The target is a stress-response A/B barrel domain-containing protein from Dothideomycetes.

Target sequence: MPKIVRLTFFKIGDKDTIQEVIGLYSTLAQDATKDGKQYIQLSQASAPYEDHRNQGYNLMARCVFDSLTDMEYFDQADEVHAGIKKQLMPKFEARPLIIYSDMQ

Starting nanobody, numbered sequentially along its chain: EVQLVESGGGVVQPGGSLRLSCAASGFTLSDYFTYWYRQAAGIERELIASIPGKSHKEYVDSVKGRFTISRDNSENTMYLQMNSLRAEDTGLYYCAAINDWTTPYDRPEYFDYWGQGTLVTVSS

This is the structural model for those sequences.
């Protein structure tokens, strides 16, 4: 079964928050568990190069999961991600863009 | 202890104006994505405007140019300024808030926090 690649693009005005999010995503795959086991295959975030084609997005995150079920757990149940969400909700200039697909 | 309370509804003639308020208590509104919905008799609630973040504002086509959404963080209150009102704008107006960017926001059944609604009637 194909893995799932999940991309999240953020619009965050505060530069300190951008660096903070990069740090939070860098440890996410180690810290997050499902039934006592790590389930996130890859987690990273980075600031893109400046380019007007970015359409105002200034931070991107990439996560890889074994299944859609694992991605749904990440979004709906994972406590480490829930902590990240609480921290970031007041920082967004606009709603993040979420795109995911089979990883070929 | 978490509440959203709408006010400012009433009866107005076509072409008139109303300003709705949505006061939040028990939480800080600026930590949330915030939304206005309306419901006419016999119809499902429809999204009309939102502030999904600090500054971005979204409107459905039927209200664009006539309605303005805003938020005053010092008053912990969201507003909907409604101008050039039409009969089809009649309905119950609800505010809602989401503290999660991963919840499907286009489905009202997923929102945890709703107000009770304020009635807007546009009649001649």

All structures and binding outcomes here are computed predictions, not measurements.

## Mutant 1

Problem. In the binder's CDR2, S55 makes a backbone-to-backbone hydrogen bond with target E93. What does the swap S55→K do?

Solution. Predicted affinity is about unchanged. Lysine lies against E93 and forms a salt bridge, but the backbone bond goes, perhaps an even trade. The starting design remains the template, the best so far, on which each mutant is built.

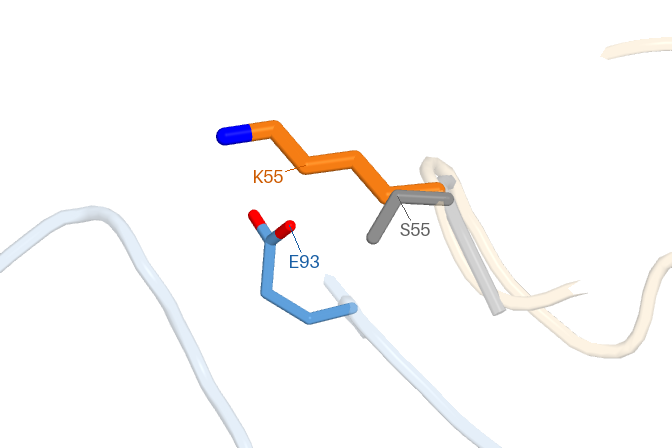
S55→K beside target E93, with the old side chain gray, the new one orange and the target blue. Here and below, any dashes link polar atoms that lie close in one sampled model; the text follows the consensus of the predictions, so the two can differ.

## Mutant 2

Problem. Binder P52 rests on target R95 and shares a backbone bond with it, as S55 does with target E93. In CDR3, T102 touches and hydrogen-bonds to target D75 and K85. How does P52→T/S55→G/T102→V fare?

Solution. The modelled interaction gets much weaker. T52 touches target A94, G55 has no stable partner, and V102 meets target D75 and I98. Lost hydrogen bonds at all three positions are a likely cause, though no swap can be singled out.

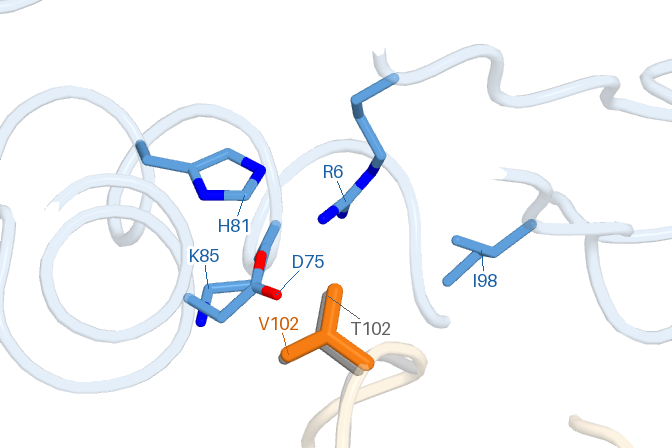
T102→V among target D75, H81, K85 and I98.

## Mutant 3

Problem. Binder Y35 grazes target R95, G53 skims the target's F92–A94 loop, and Y105 leans on R95. What follows from Y35→H/G53→R/Y105→Q?

Solution. A large predicted loss follows, with no reliable placement of the binder. Arginine may not fit where glycine sat, but the other swaps could also be responsible.

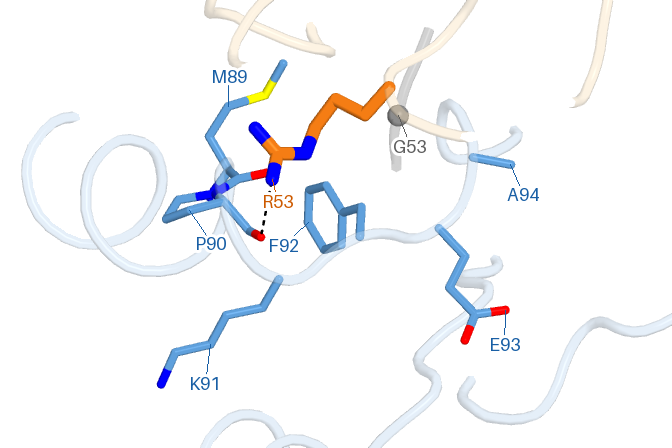
G53→R beside target residues M89 to A94.

## Mutant 4

Problem. F33 in the binder's CDR1 covers target M89, F92, R95 and P96. Binder I98 brushes M89, and T102 holds target D75 and K85. What about F33→L/I98→M/T102→N?

Solution. This is predicted to be very damaging. No dependable complex emerges, so contacts cannot assign blame, though losing the aromatic ring is one suspect.

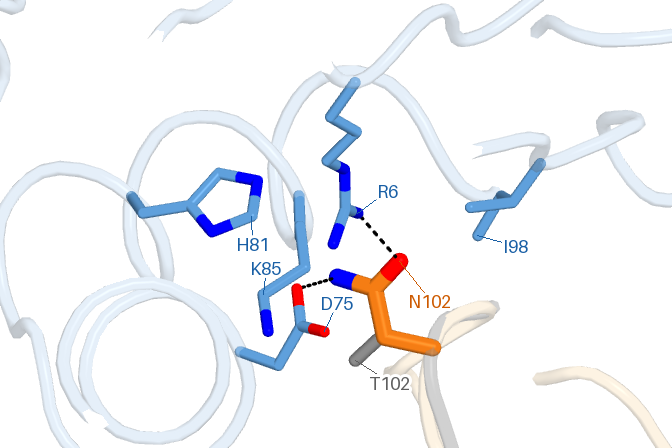
T102→N near target R6, D75, H81 and K85.

## Mutant 5

Problem. Binder N99 in CDR3 only just reaches target M89. What does N99→L do?

Solution. Predicted affinity falls sharply. Leucine settles against M89 and binder T102 gains contact with target I98, so the contacts do not explain the loss. Asparagine may help shape CDR3.

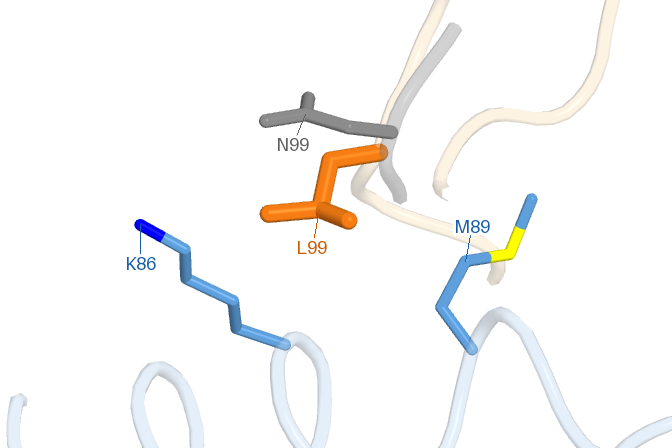
N99→L beside target K86 and M89.

## Mutant 6

Problem. Binder D100 lies against target K85 in a salt bridge. How does D100→Y fare?

Solution. It is predicted to impair binding severely, and the binding mode becomes uncertain. Neutral tyrosine cannot pair with lysine's positive charge, which probably matters here.

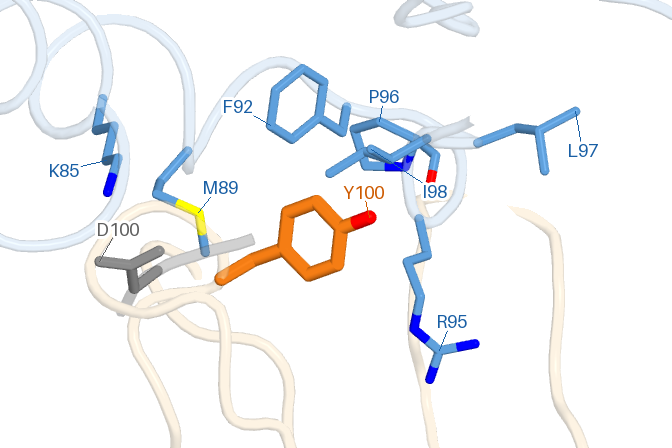
D100→Y laid onto the template's pose, near target K85, M89, F92 and P96.

## Mutant 7

Problem. Binder P52 meets target R95 through packing and a backbone bond. What happens with P52→S?

Solution. The modelled interaction gets weaker. Serine merely grazes target F92 and E93, and binder K54 loses its backbone bonds to both. A small, flexible residue seems to let CDR2 slip out of alignment.

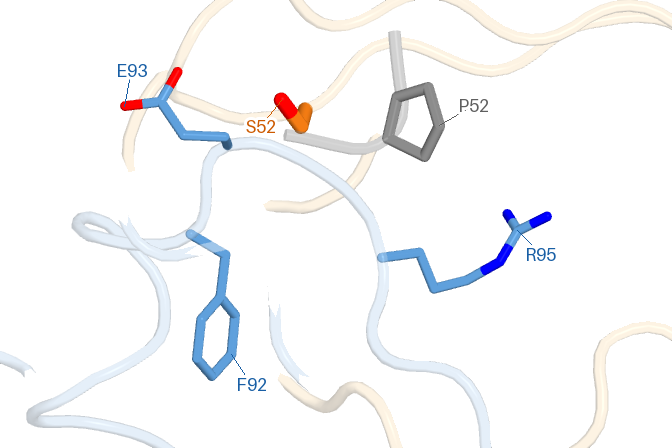
P52→S with target F92, E93 and R95.

## Mutant 8

Problem. Binder T102 hydrogen-bonds to target K85 and the backbone of D75. What is the effect of T102→Y?

Solution. The result is a predicted loss. Tyrosine finds no lasting contact, although binder T103 gains a hydrogen bond to target R95. The ring probably carries its hydroxyl too far out to replace threonine's.

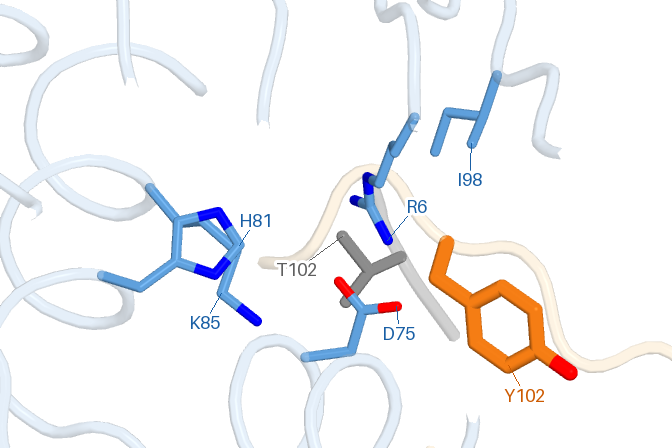
T102→Y near target D75, H81 and K85.

## Mutant 9

Problem. Binder D100 pairs with the charge of target K85. What does D100→I do?

Solution. Predicted affinity falls steeply, and the binder cannot be placed with confidence. Aliphatic and aromatic replacements fare alike, suggesting that aspartate's charge is what counts.

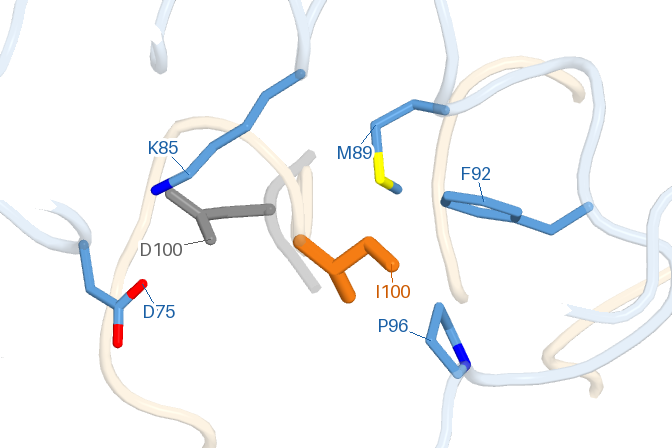
D100→I laid onto the template's pose, near target D75, K85 and M89.

## Mutant 10

Problem. Binder S50 in CDR2 lightly touches target R95. How does S50→D fare?

Solution. It is predicted to be damaging, despite a new salt bridge to R95. The contacts leave this unexplained. Binder E58 already pairs with that arginine, so another acid may not repay the cost of shedding its water.

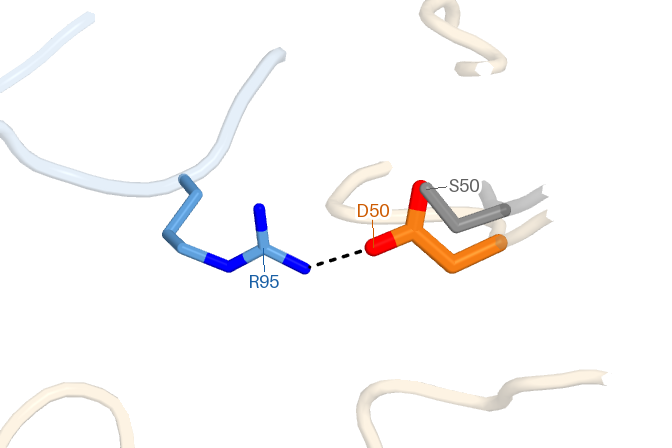
S50→D beside target R95.

## Mutant 11

Problem. Binder S55 holds target E93 backbone to backbone. What comes of S55→T?

Solution. Predicted affinity rises. Threonine keeps that bond and adds hydrogen bonds to E93's backbone and side chain, perhaps because its methyl group orients the hydroxyl. This mutant becomes the template.

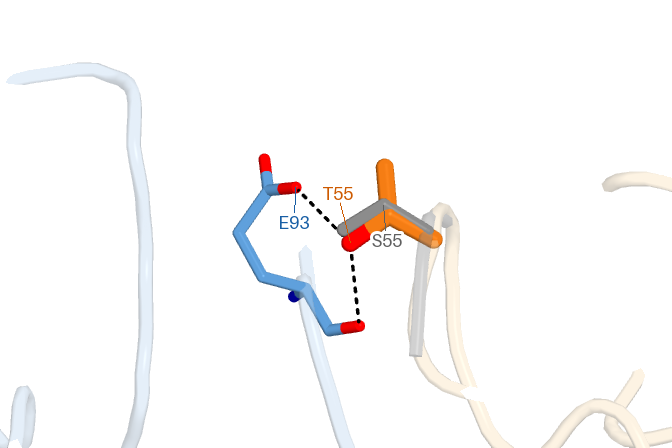
S55→T beside target E93.

## Mutant 12

Problem. Binder W101 sits in a largely hydrophobic patch of target F10, I84, K85, L88, M89, F92 and P96. What does W101→Y do?

Solution. The swap is predicted to be tolerated, with little change. Tyrosine covers nearly the same surface, giving up target I84 and reaching target I98, so either ring appears to serve. The template keeps W101.

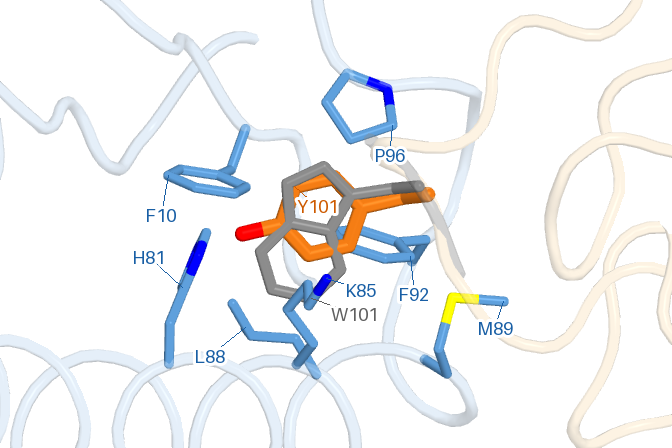
W101→Y among target F10, L88, M89, F92 and P96.

## Mutant 13

Problem. Binder F33 spans target M89, F92, R95 and P96. What happens with F33→V?

Solution. The modelled interaction gets far weaker, leaving no trustworthy pose. Valine is hydrophobic too, so the ring's reach and flat face are probably what this surface needs.

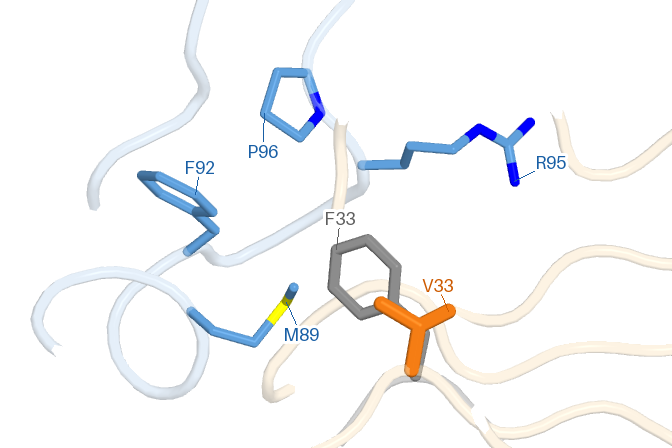
F33→V with target M89, F92, R95 and P96.

## Mutant 14

Problem. Binder P52 lies against target R95 and bonds to its backbone. How does P52→L fare?

Solution. It is predicted to improve binding. Leucine keeps both interactions, unlike serine, and its longer side chain may fit better along the arginine. The contacts alone do not explain the gain, since binder F33 leaves target P96 and binder K54 loses packing on target F92 and a salt bridge to E93. L52 joins T55 in the template.

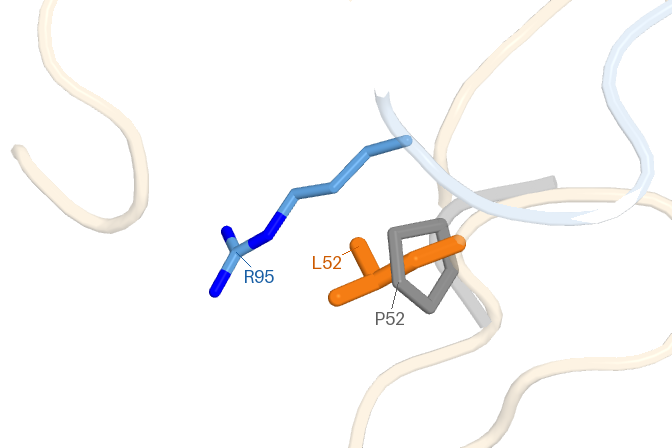
P52→L beside target R95.

## Mutant 15

Problem. Binder D100 and T102 grip target K85, while W101 between them fills the hydrophobic patch. What follows from D100→Y/W101→M/T102→K?

Solution. The predicted loss is large, and the binder shifts. Y100 rests on target K85, K86 and M89, M101 moves to target A82 and a backbone bond with K85, and K102 hardly engages. Binder L52 also loses its backbone bond to target R95. Removing the acid, ring and hydroxyl together probably unseats CDR3.

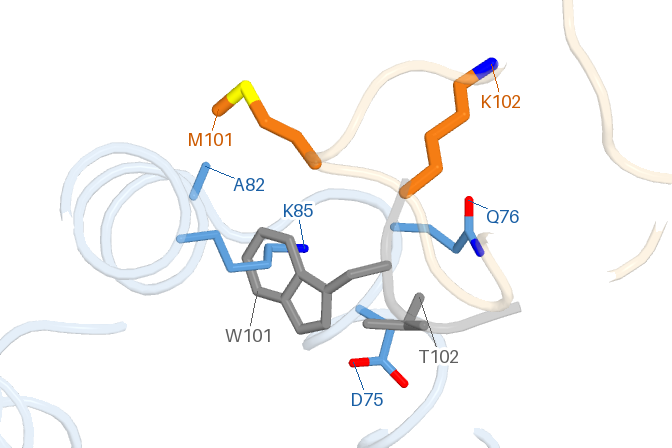
W101→M/T102→K near target D75, Q76, A82 and K85, with the template laid onto the new pose.

## Mutant 16

Problem. Binder W101 occupies the hydrophobic patch, T103 has no consistent target partner, and Y105 rests on target R95. What does W101→Y/T103→V/Y105→E do?

Solution. The combination is predicted to be advantageous. Y101 fills the patch, V103 stays unengaged, and E105 forms a salt bridge with R95, whose backbone gains a hydrogen bond from binder H56. Since W101→Y alone changed little, the new charge pair is a plausible contributor, but no mutant isolates it. All three swaps enter the template.

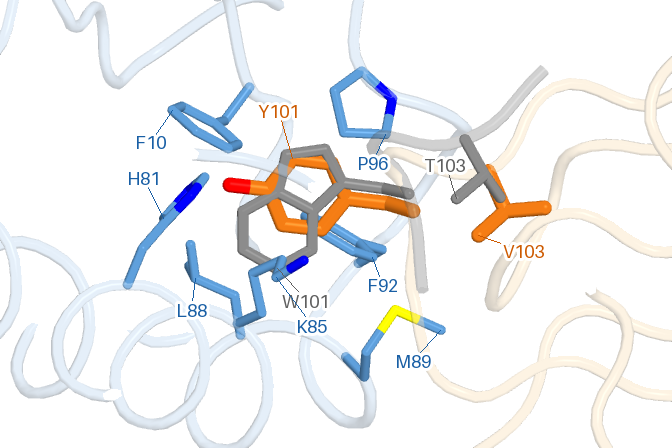
W101→Y/T103→V with target F10, K85, M89 and F92.

## Mutant 17

Problem. Binder L52 and H56 bond to the backbone of target R95, H56 also touches target A94, and Y101 sits in the patch. How does L52→N/H56→E/Y101→F fare?

Solution. Predicted affinity holds about level. N52 and E56 preserve those contacts, and F101 keeps the patch except for target L88. Binder E58 loses its salt bridge to R95 while binder Y35 and V103 gain hydrogen bonds to it, possibly in compensation. The template stays as it is.

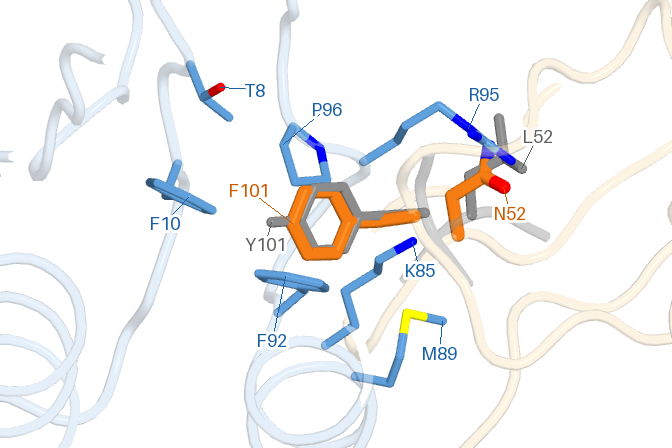
L52→N/Y101→F with target F10, M89, F92 and R95.

## Mutant 18

Problem. Binder H56 contacts target A94 and the backbone of R95. What is the effect of H56→G?

Solution. The modelled interaction is about as strong as before. Glycine gives up both contacts but makes a backbone bond with target E93, which may offset them. The template retains H56.

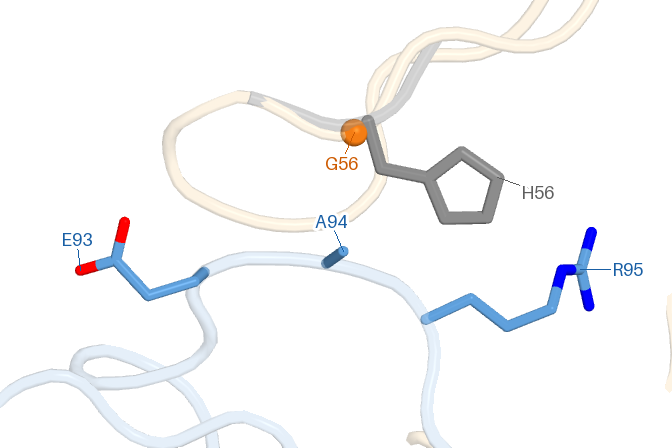
H56→G beside target E93, A94 and R95.

## Mutant 19

Problem. Binder S30 in CDR1 makes no persistent contact with the target. What does S30→G do?

Solution. It is predicted to be tolerated, without gain. Glycine only brushes target P90, so the position is probably too peripheral to matter much. The swap is not kept.

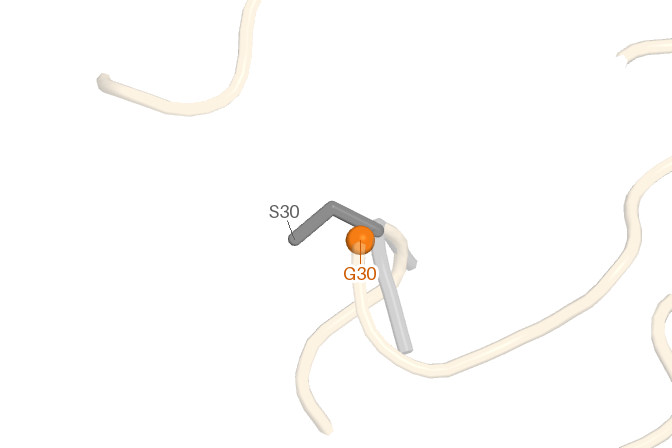
S30→G, with no target residue near enough to draw.

## What the target wants

The best design is mutant 16, which carries P52→L/S55→T/W101→Y/T103→V/Y105→E. It has a confidently modelled interface and is predicted to bind far better than the start.

Final sequence: EVQLVESGGGVVQPGGSLRLSCAASGFTLSDYFTYWYRQAAGIERELIASILGKTHKEYVDSVKGRFTISRDNSENTMYLQMNSLRAEDTGLYYCAAINDYTVPEDRPEYFDYWGQGTLVTVSS

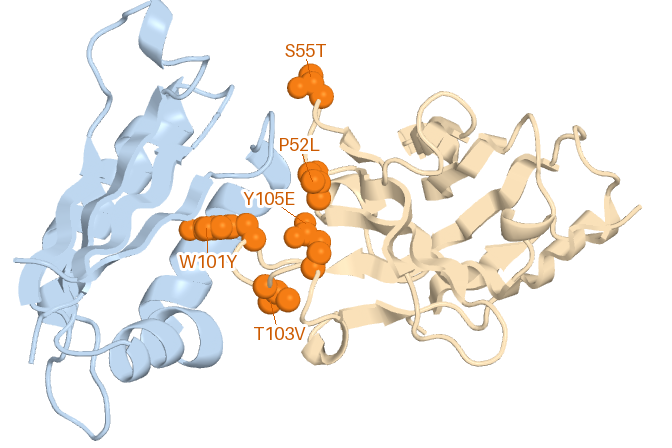
The final complex, with the target pale blue, the binder pale orange and side chains that differ from the start as orange spheres.

The predictions favor aromatic residues against the target's hydrophobic surface around M89, F92 and P96: phenylalanine at binder position 33, and tyrosine or tryptophan at 101. Beside them, target K85 is best served by the acid of D100 and the compact hydroxyl of T102.

They also favor a CDR2 whose backbone pairs with the target's F92–R95 loop, supported by leucine at 52 and threonine at 55. Binder E58 and E105 meet target R95 in the best design, while positions 30 and 56 accept glycine.

The swaps to avoid are those that shrink F33, remove the charge of D100, or put serine at 52 or a bulky ring at 102. Extra contacts are no guarantee either: leucine at 99 adds packing and aspartate at 50 adds a salt bridge, yet both lower predicted affinity.